The target was a nucleotidyltransferase from Eubacteriales.

Target sequence: MKKFEHYCSNLNVLSRAGQEDLTNEFIIGGIIDKFHIQFELGWKVLKELLKYEGRQEGNTGSPREILKAAYSIYGFLDEEIWLSMLKSRNSMTNIYDGIEAQKLVHVILDSYIPEFIRLRDNLQKRYPSLVETL

Starting nanobody, numbered sequentially along its chain: QVQLQESGGGLVQPGGSLRLSCAASGSSISRYINGWYRQVPGKERELVATIGVRGRTKFADSARGRFTISRGNAKNTVYLQMNNLKPEDTAVYYCWSLDPLDLDDFTWGQGTQVTVSS

Predicted starting complex, target first:
Amino acid sequence: MKKFEHYCSNLNVLSRAGQEDLTNEFIIGGIIDKFHIQFELGWKVLKELLKYEGRQEGNTGSPREILKAAYSIYGFLDEEIWLSMLKSRNSMTNIYDGIEAQKLVHVILDSYIPEFIRLRDNLQKRYPSLVETL
Amino acid sequence: QVQLQESGGGLVQPGGSLRLSCAASGSSISRYINGWYRQVPGKERELVATIGVRGRTKFADSARGRFTISRGNAKNTVYLQMNNLKPEDTAVYYCWSLDPLDLDDFTWGQGTQVTVSS
Repeated sequence: MKKFEHYCSNLNVLSRAGQEDLTNEFIIGGIIDKFHIQFELGWKVLKELLKYEGRQEGNTGSPREILKAAYSIYGFLDEEIWLSMLKSRNSMTNIYDGIEAQKLVHVILDSYIPEFIRLRDNLQKRYPSLVETL
Repeated sequence: QVQLQESGGGLVQPGGSLRLSCAASGSSISRYINGWYRQVPGKERELVATIGVRGRTKFADSARGRFTISRGNAKNTVYLQMNNLKPEDTAVYYCWSLDPLDLDDFTWGQGTQVTVSS
């Protein structure tokens, strides 16, 4: 309930990011911050679902291991996009300059937000009663 | 790796139009995010327009309503149609390509000069 509610709430804000002025540095920074939060919530929702399904992989604290296990269960996940998100979250350039920050935002808008929405929609469909309790 | 070559720049009067082309080679641009930046000498490059892998477009406020971005996947080319040009649109225009699966795979073209002057 809490993790998935937070996932949906943060996504409602992040999904509107494309309507903002992408030349504004504060907007760029806000989108990146919302992405980091969204990714953390996303893999932790998957971790809770792995535990709910009785999978021992759900006991790890590693996002990479959680994502790998989740691919084997959830065919709707795009493995390449989630791995790209993980790489972006782990980037050595946590303080982004203007071009590097814009590159990440382009990918967030084009590829990451649609995948976050796909996760939300598929989980609501697959776990209609659990969504109410997660 | 993608290689990019811009064309279509030039001198135009205020209120005029230009169409920039960005021919890609080495890889299909259909899997890439593409766009245009511009640079006035002595200033940082600024975003003009983007087109996503699935064709979603976005524009800087200064370009919205006047510019259109499109992609011809069969011709492996990105286009920027610029209408109602103003002197402040004078800049070198750079096309770019970005792999959403590998952000280190980011390529600039060499640029094409656009000059808006009476």

All structures, and the effect of every mutation, were predicted by computer rather than measured.

## Mutant 1: I33G, R54N

In the binder's CDR1, I33 lay against target H106, V107 and D110, while R54 in CDR2 grazed target D110 and P114. With I33G and R54N, predicted affinity decreased sharply. No reliable binding pose emerged, possibly because glycine left a gap where isoleucine had been.

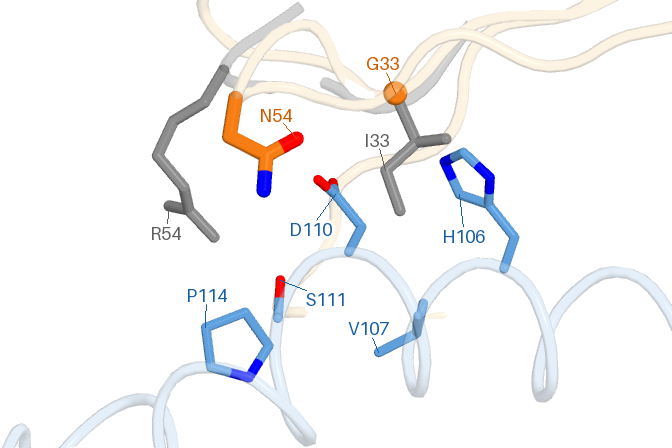
I33G and R54N near target H106, V107, D110 and P114, with old side chains gray, new ones orange and target residues blue. These views use one predicted model apiece and draw its polar contacts as dashes; the text follows the consensus of the predictions, so the two can differ.

## Mutant 2: D102R, L103I

In CDR3, D102 formed a salt bridge with target K87, and L103 made a backbone hydrogen bond to target K103 while touching target L104 and V107. Introducing D102R and L103I decreased predicted affinity. I103 kept the nonpolar contacts, but the bridge and the backbone bond disappeared, and either loss could have been responsible.

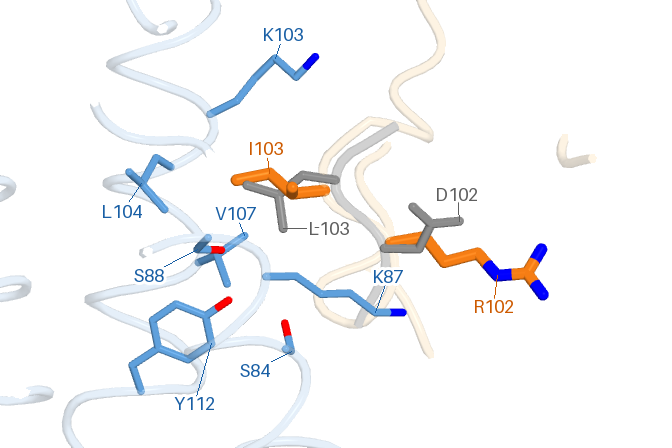
D102R and L103I near target K87, K103, L104 and V107.

## Mutant 3: F106Y

F106Y added a hydroxyl to a CDR3 ring that rested on target K103. Predicted affinity decreased. The tyrosine retained that contact and reached target I99, but binder Y37 lost its own contact with I99, suggesting that the two competed for space.

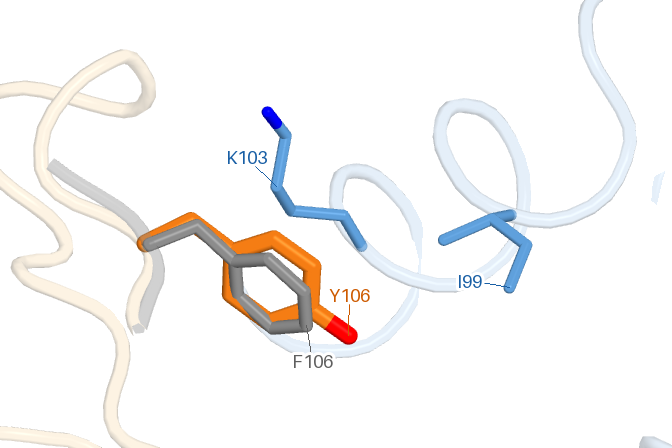
F106Y beside target I99 and K103.

## Mutant 4: L101F, D102N, L103A

This mutant altered three consecutive CDR3 residues: L101, lying on target E80 and I81; D102, paired with target K87; and L103, against target K103, L104 and V107. A large decrease in predicted affinity followed. The binder could not be placed with confidence, perhaps because a charge and a bulky hydrophobic anchor were removed together.

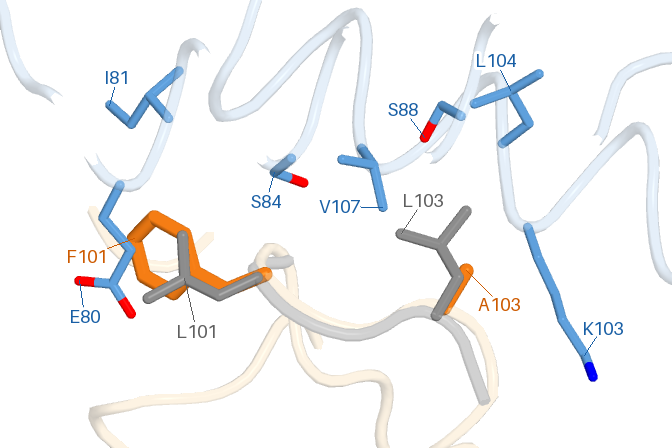
L101F and L103A near target E80, I81, L104 and V107.

## Mutant 5: I33T, R54G

I33T put a smaller, polar residue where isoleucine had met target H106, V107 and D110, and R54G removed a side chain that skimmed target D110 and P114. Predicted affinity fell steeply. There was no dependable pose to inspect, and as in mutant 1, the two positions' effects could not be separated.

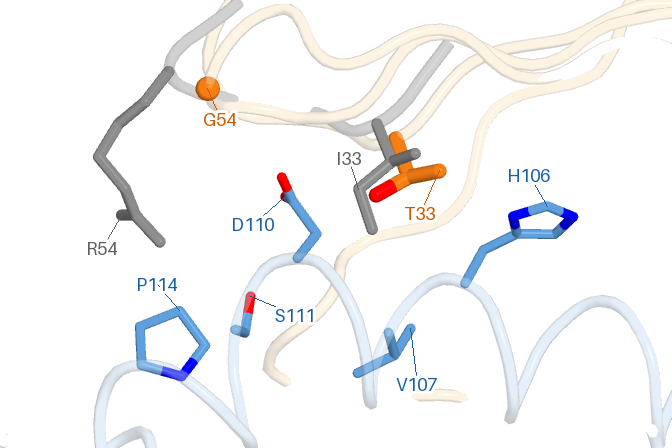
I33T and R54G near target H106, V107, D110 and P114.

## Mutant 6: V53T

V53 in CDR2 made a backbone hydrogen bond to target D110. V53T increased predicted affinity, and this mutant became the parent. Threonine kept that bond, added another to D110 and nestled against it. Being shaped like valine, it probably offered the carboxylate a hydroxyl without disturbing the loop.

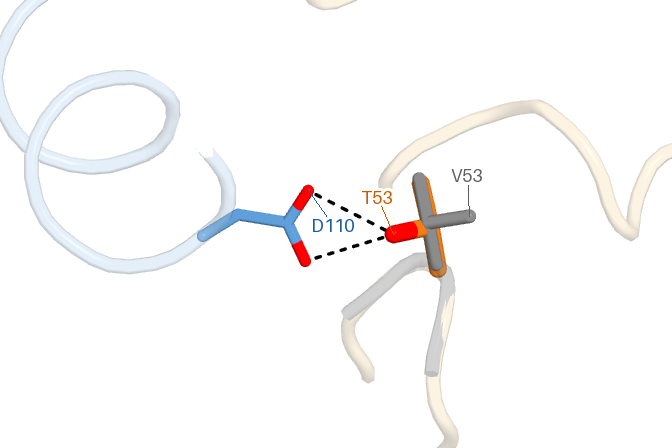
V53T beside target D110.

## Mutant 7: T50A, F106G

In the new parent, T50 in CDR2 only brushed target H106, and F106 leaned on target K103. Together, T50A and F106G lowered predicted affinity. A50 remained marginal, G106 made no lasting contact, and binder L103 lost its backbone bond to target K103. The ring may have helped hold CDR3 in position.

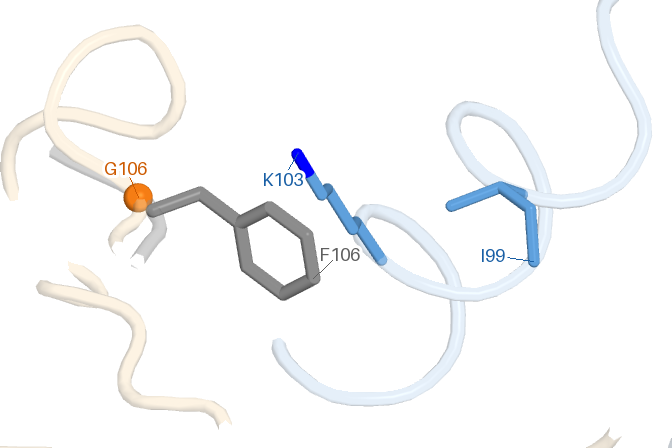
F106G near target I99 and K103.

## Mutant 8: R56N, D99N

R56N in CDR2 and D99N in CDR3 neutralized two residues that had no consistent contact with the target. Predicted affinity increased, and both mutations were carried forward. Neither asparagine engaged the target steadily, so the contacts did not explain the gain.

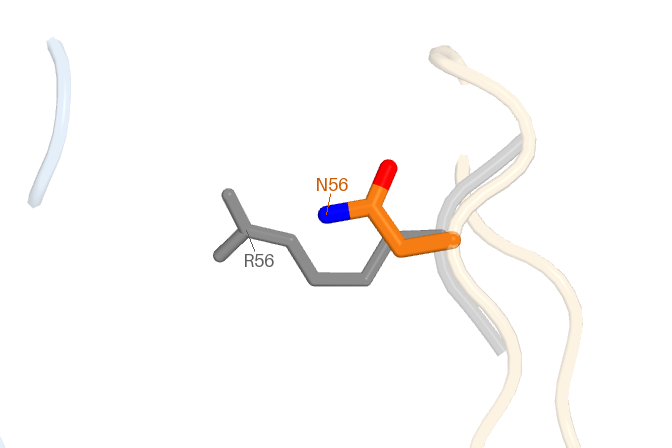
R56N, with no target residue near enough to draw.

## Mutant 9: I33T, P100H

I33T, at the position covering target H106, V107 and D110, was now paired with P100H in CDR3, where proline touched target V107 and made a backbone bond to target S84. The result was a large decrease in predicted affinity. T33 hydrogen-bonded to target D110, and H100 bonded to target S111 while touching V107. These bonds apparently could not replace the isoleucine's packing and the bond to S84.

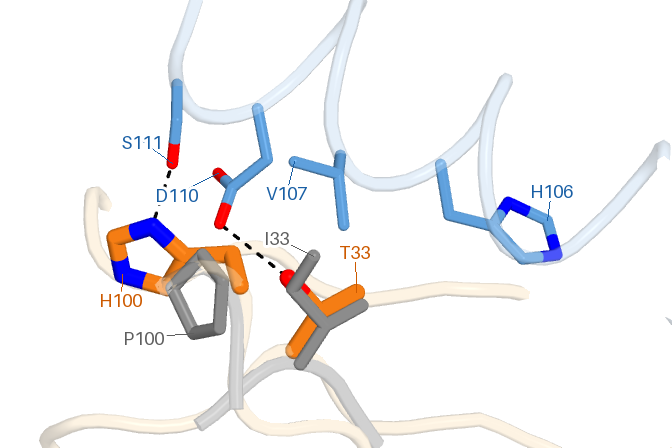
I33T and P100H near target H106, V107, D110 and S111.

## Mutant 10: D104A

In the parent, D104 in CDR3 formed a salt bridge with target K87. D104A left predicted affinity essentially unchanged and was not kept. Alanine had no steady contact, but binder D102 may have been a sufficient partner for the lysine.

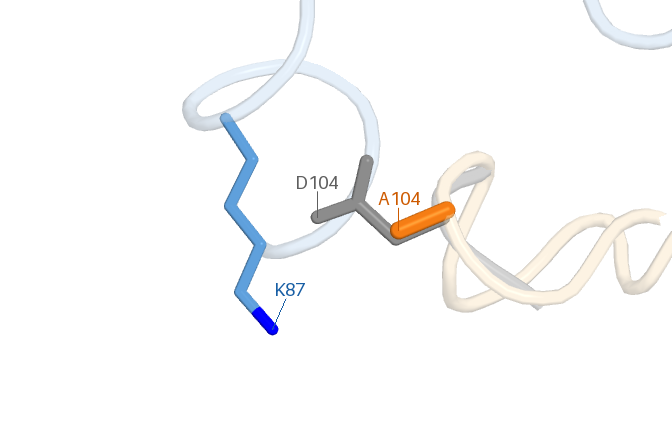
D104A beside target K87.

## Mutant 11: G52S, L98Q

G52 in CDR2 scarcely reached target D110, whereas L98 in CDR3 sat against target K103 and V107. Predicted affinity dropped markedly with G52S and L98Q. Serine stayed peripheral, and glutamine kept only V107. Binder P100 lost its contact with V107, its backbone bond to target S84 passed to binder L101, and binder L103 lost its bond to K103. A polar residue at 98 probably unsettled the loop.

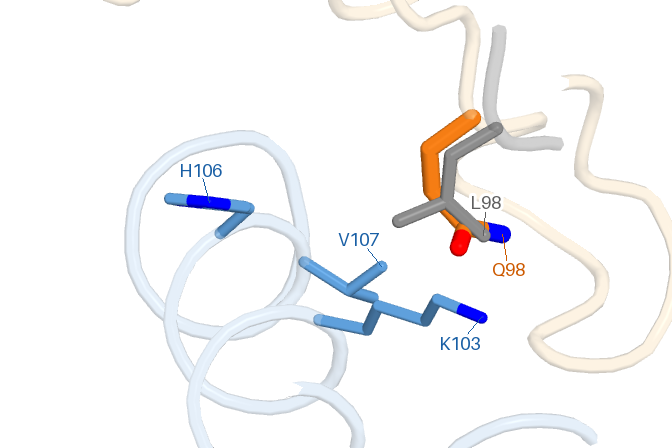
L98Q near target K103, H106 and V107.

## Mutant 12: L98R, L103G

L98R and L103G replaced two CDR3 leucines that between them contacted target K103, L104 and V107. Predicted affinity decreased greatly, and no convincing complex was found. Arginine near a target lysine and glycine in place of a packed side chain were both plausible causes.

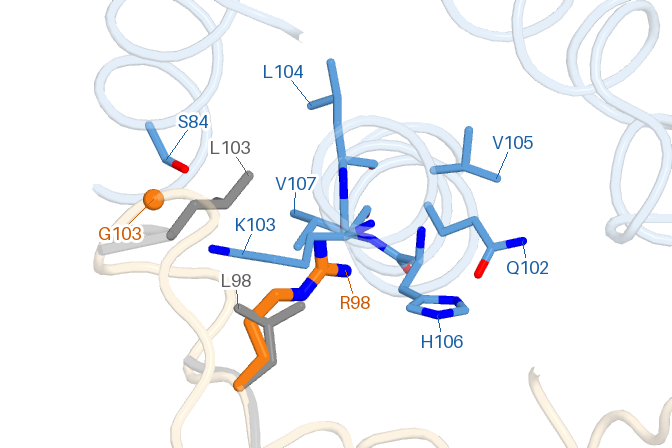
L98R and L103G, overlaid on the parent's pose, near target K103, L104, H106 and V107.

## Mutant 13: S28P, K58N, L101I

S28 in CDR1 had no stable target contact. K58 in CDR2 bonded to the backbone of target G18 and touched target G18, L22 and L109, while binder L101 met target E80 and I81. With S28P, K58N and L101I, predicted affinity stayed about level, and the parent was retained.

N58 bonded to the backbones of target G18 and E20 but lost L109, and I101 lost target I81. The backbone bond to target S84 moved from binder P100 to I101, and P100 bonded to target S111 instead. Gains and losses may have cancelled.

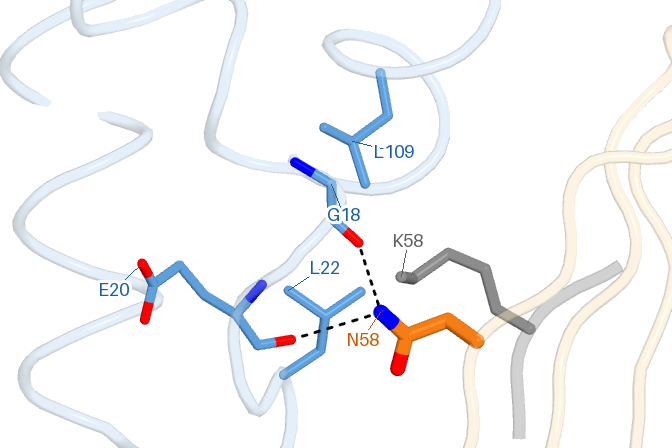
K58N near target G18, E20, L22 and L109.

## Mutant 14: I33N

I33N alone placed an amide where isoleucine had spanned target H106, V107 and D110. This produced a steep decrease in predicted affinity. Asparagine touched only D110, and binder K58 no longer packed against target G18. As a single mutation, it gave the clearest sign that position 33 needed nonpolar bulk.

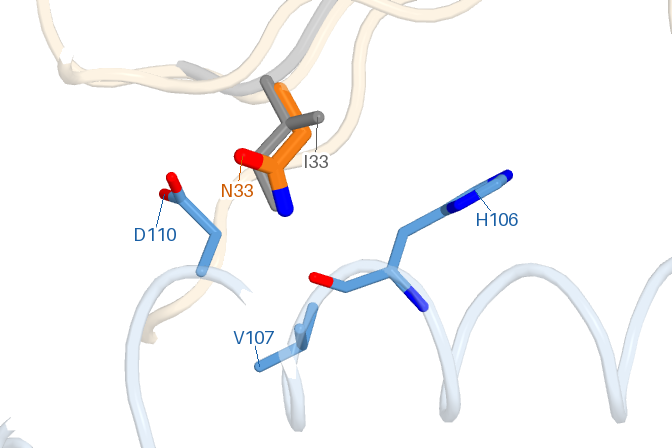
I33N near target H106, V107 and D110.

## Mutant 15: I33R, L103E

I33R and L103E introduced charges where the binder had pressed on target L104, H106, V107 and D110. Predicted affinity fell far below the parent's. The pose was too uncertain to read, but burying charged groups on this partly hydrophobic surface was probably costly.

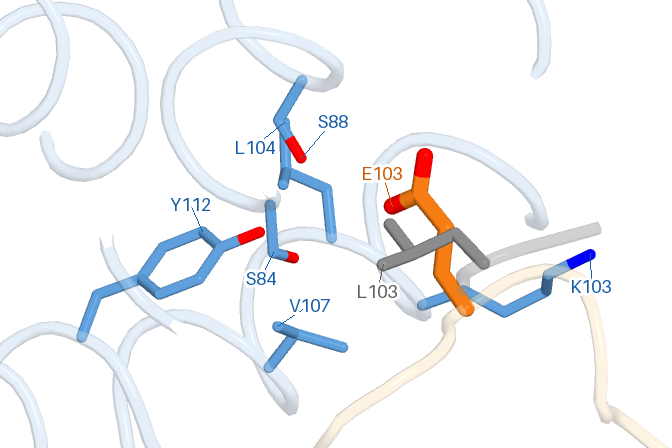
L103E near target K103, L104 and V107.

## Mutant 16: K58N, W96F, L101I

K58N and L101I returned, at positions touching target G18, L22 and L109 and target E80 and I81, respectively. They were joined by W96F in CDR3, where tryptophan lay on target H106. Predicted affinity increased, making this the new parent.

F96 kept H106, N58 kept L22 and the bond to G18, and I101 held both E80 and I81. The backbone bonds to target S84 and S111 rearranged as in mutant 13. Binder L98 gained packing with target H106, and binder L103 with target K103. The smaller ring may have let CDR3 settle, but mutant 13 also carried S28P, so W96F was not isolated.

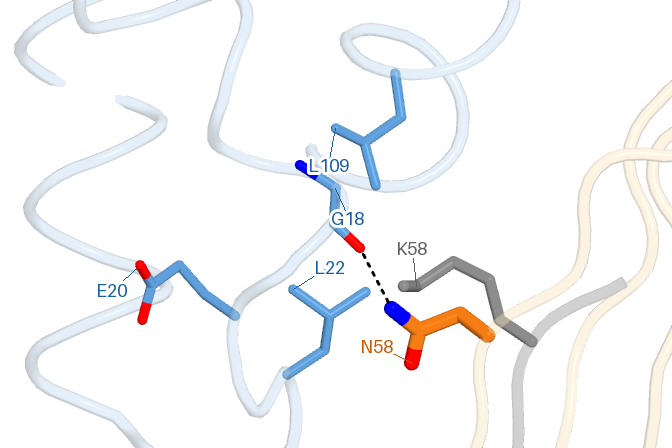
K58N beside target G18, E20, L22 and L109.

## Mutant 17: L98E, F106S

Binder L98 now touched target K103, H106 and V107, with binder F106 also against K103. L98E and F106S strongly decreased predicted affinity. S106 hydrogen-bonded to the lysine, but E98 lost H106, I101 lost target I81, and N58 lost its bond to target G18. Covering the lysine's hydrocarbon stem seemed to matter more than offering it polar partners.

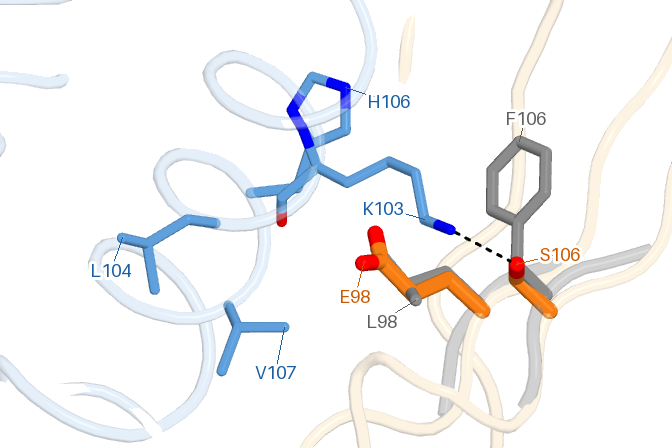
L98E and F106S near target K103, H106 and V107.

## Mutant 18: P100Y, I101W, D102W

In CDR3, P100 bonded to target S111, I101 contacted target E80, I81 and S84, and D102 paired with target K87. After P100Y, I101W and D102W, predicted affinity was much lower. Y100 hydrogen-bonded to E80 and W101 reached target L83, yet both salt bridges to K87 vanished, as did binder L103's contacts with target K103. Three large rings likely displaced the loop.

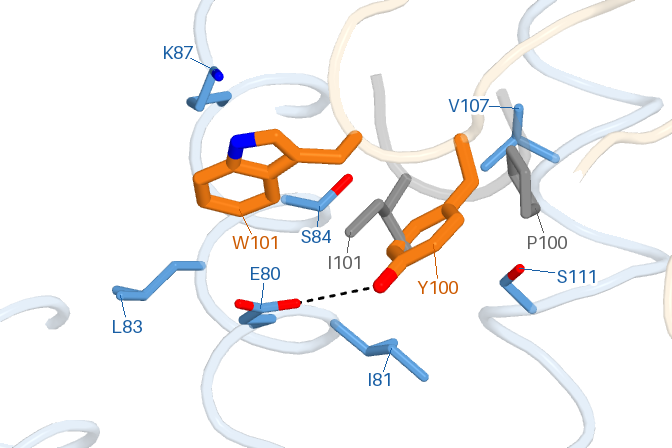
P100Y and I101W near target E80, L83, S84, V107 and S111.

## What the predictions favored

Mutant 16 was the best design, carrying V53T, R56N, K58N, W96F, D99N and L101I. Its interface was confidently modelled, and its predicted affinity was far above that of the starting nanobody.

Final sequence: QVQLQESGGGLVQPGGSLRLSCAASGSSISRYINGWYRQVPGKERELVATIGTRGNTNFADSARGRFTISRGNAKNTVYLQMNNLKPEDTAVYYCFSLNPIDLDDFTWGQGTQVTVSS

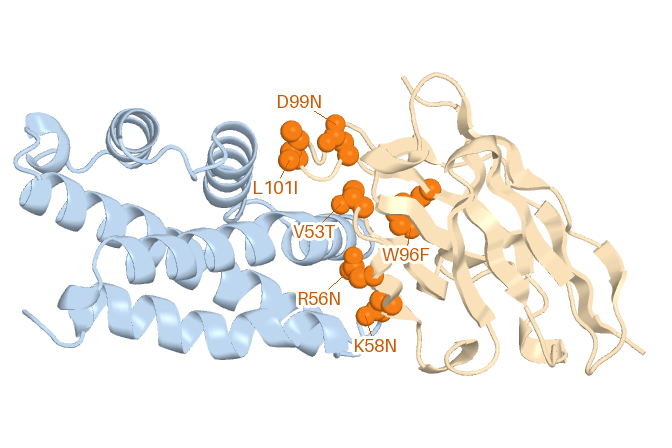
The final complex, with the target pale blue, the binder pale orange and side chains that differ from the start as orange spheres.

The predictions favored hydrophobic cover over the target helix bearing K103, L104, H106 and V107. The binder supplied it with aliphatic side chains at 33, 98 and 103 and phenylalanines at 96 and 106. Framework residues Y37, L47 and W108 also made contact but were never varied.

Around that core, they favored a small hydroxyl-bearing residue at binder 53 for target D110, an acid at 102 for target K87, and a CDR3 shape preserving backbone bonds to target S84, K103 and S111. The second acid, binder D104, appeared dispensable.

The changes to avoid, mostly judged from combined mutations, were small, polar or charged residues at binder 33, 98, 103 and 106, even tyrosine at 106, and a run of bulky aromatics at 100 to 102. New hydrogen bonds did not make up for lost core packing.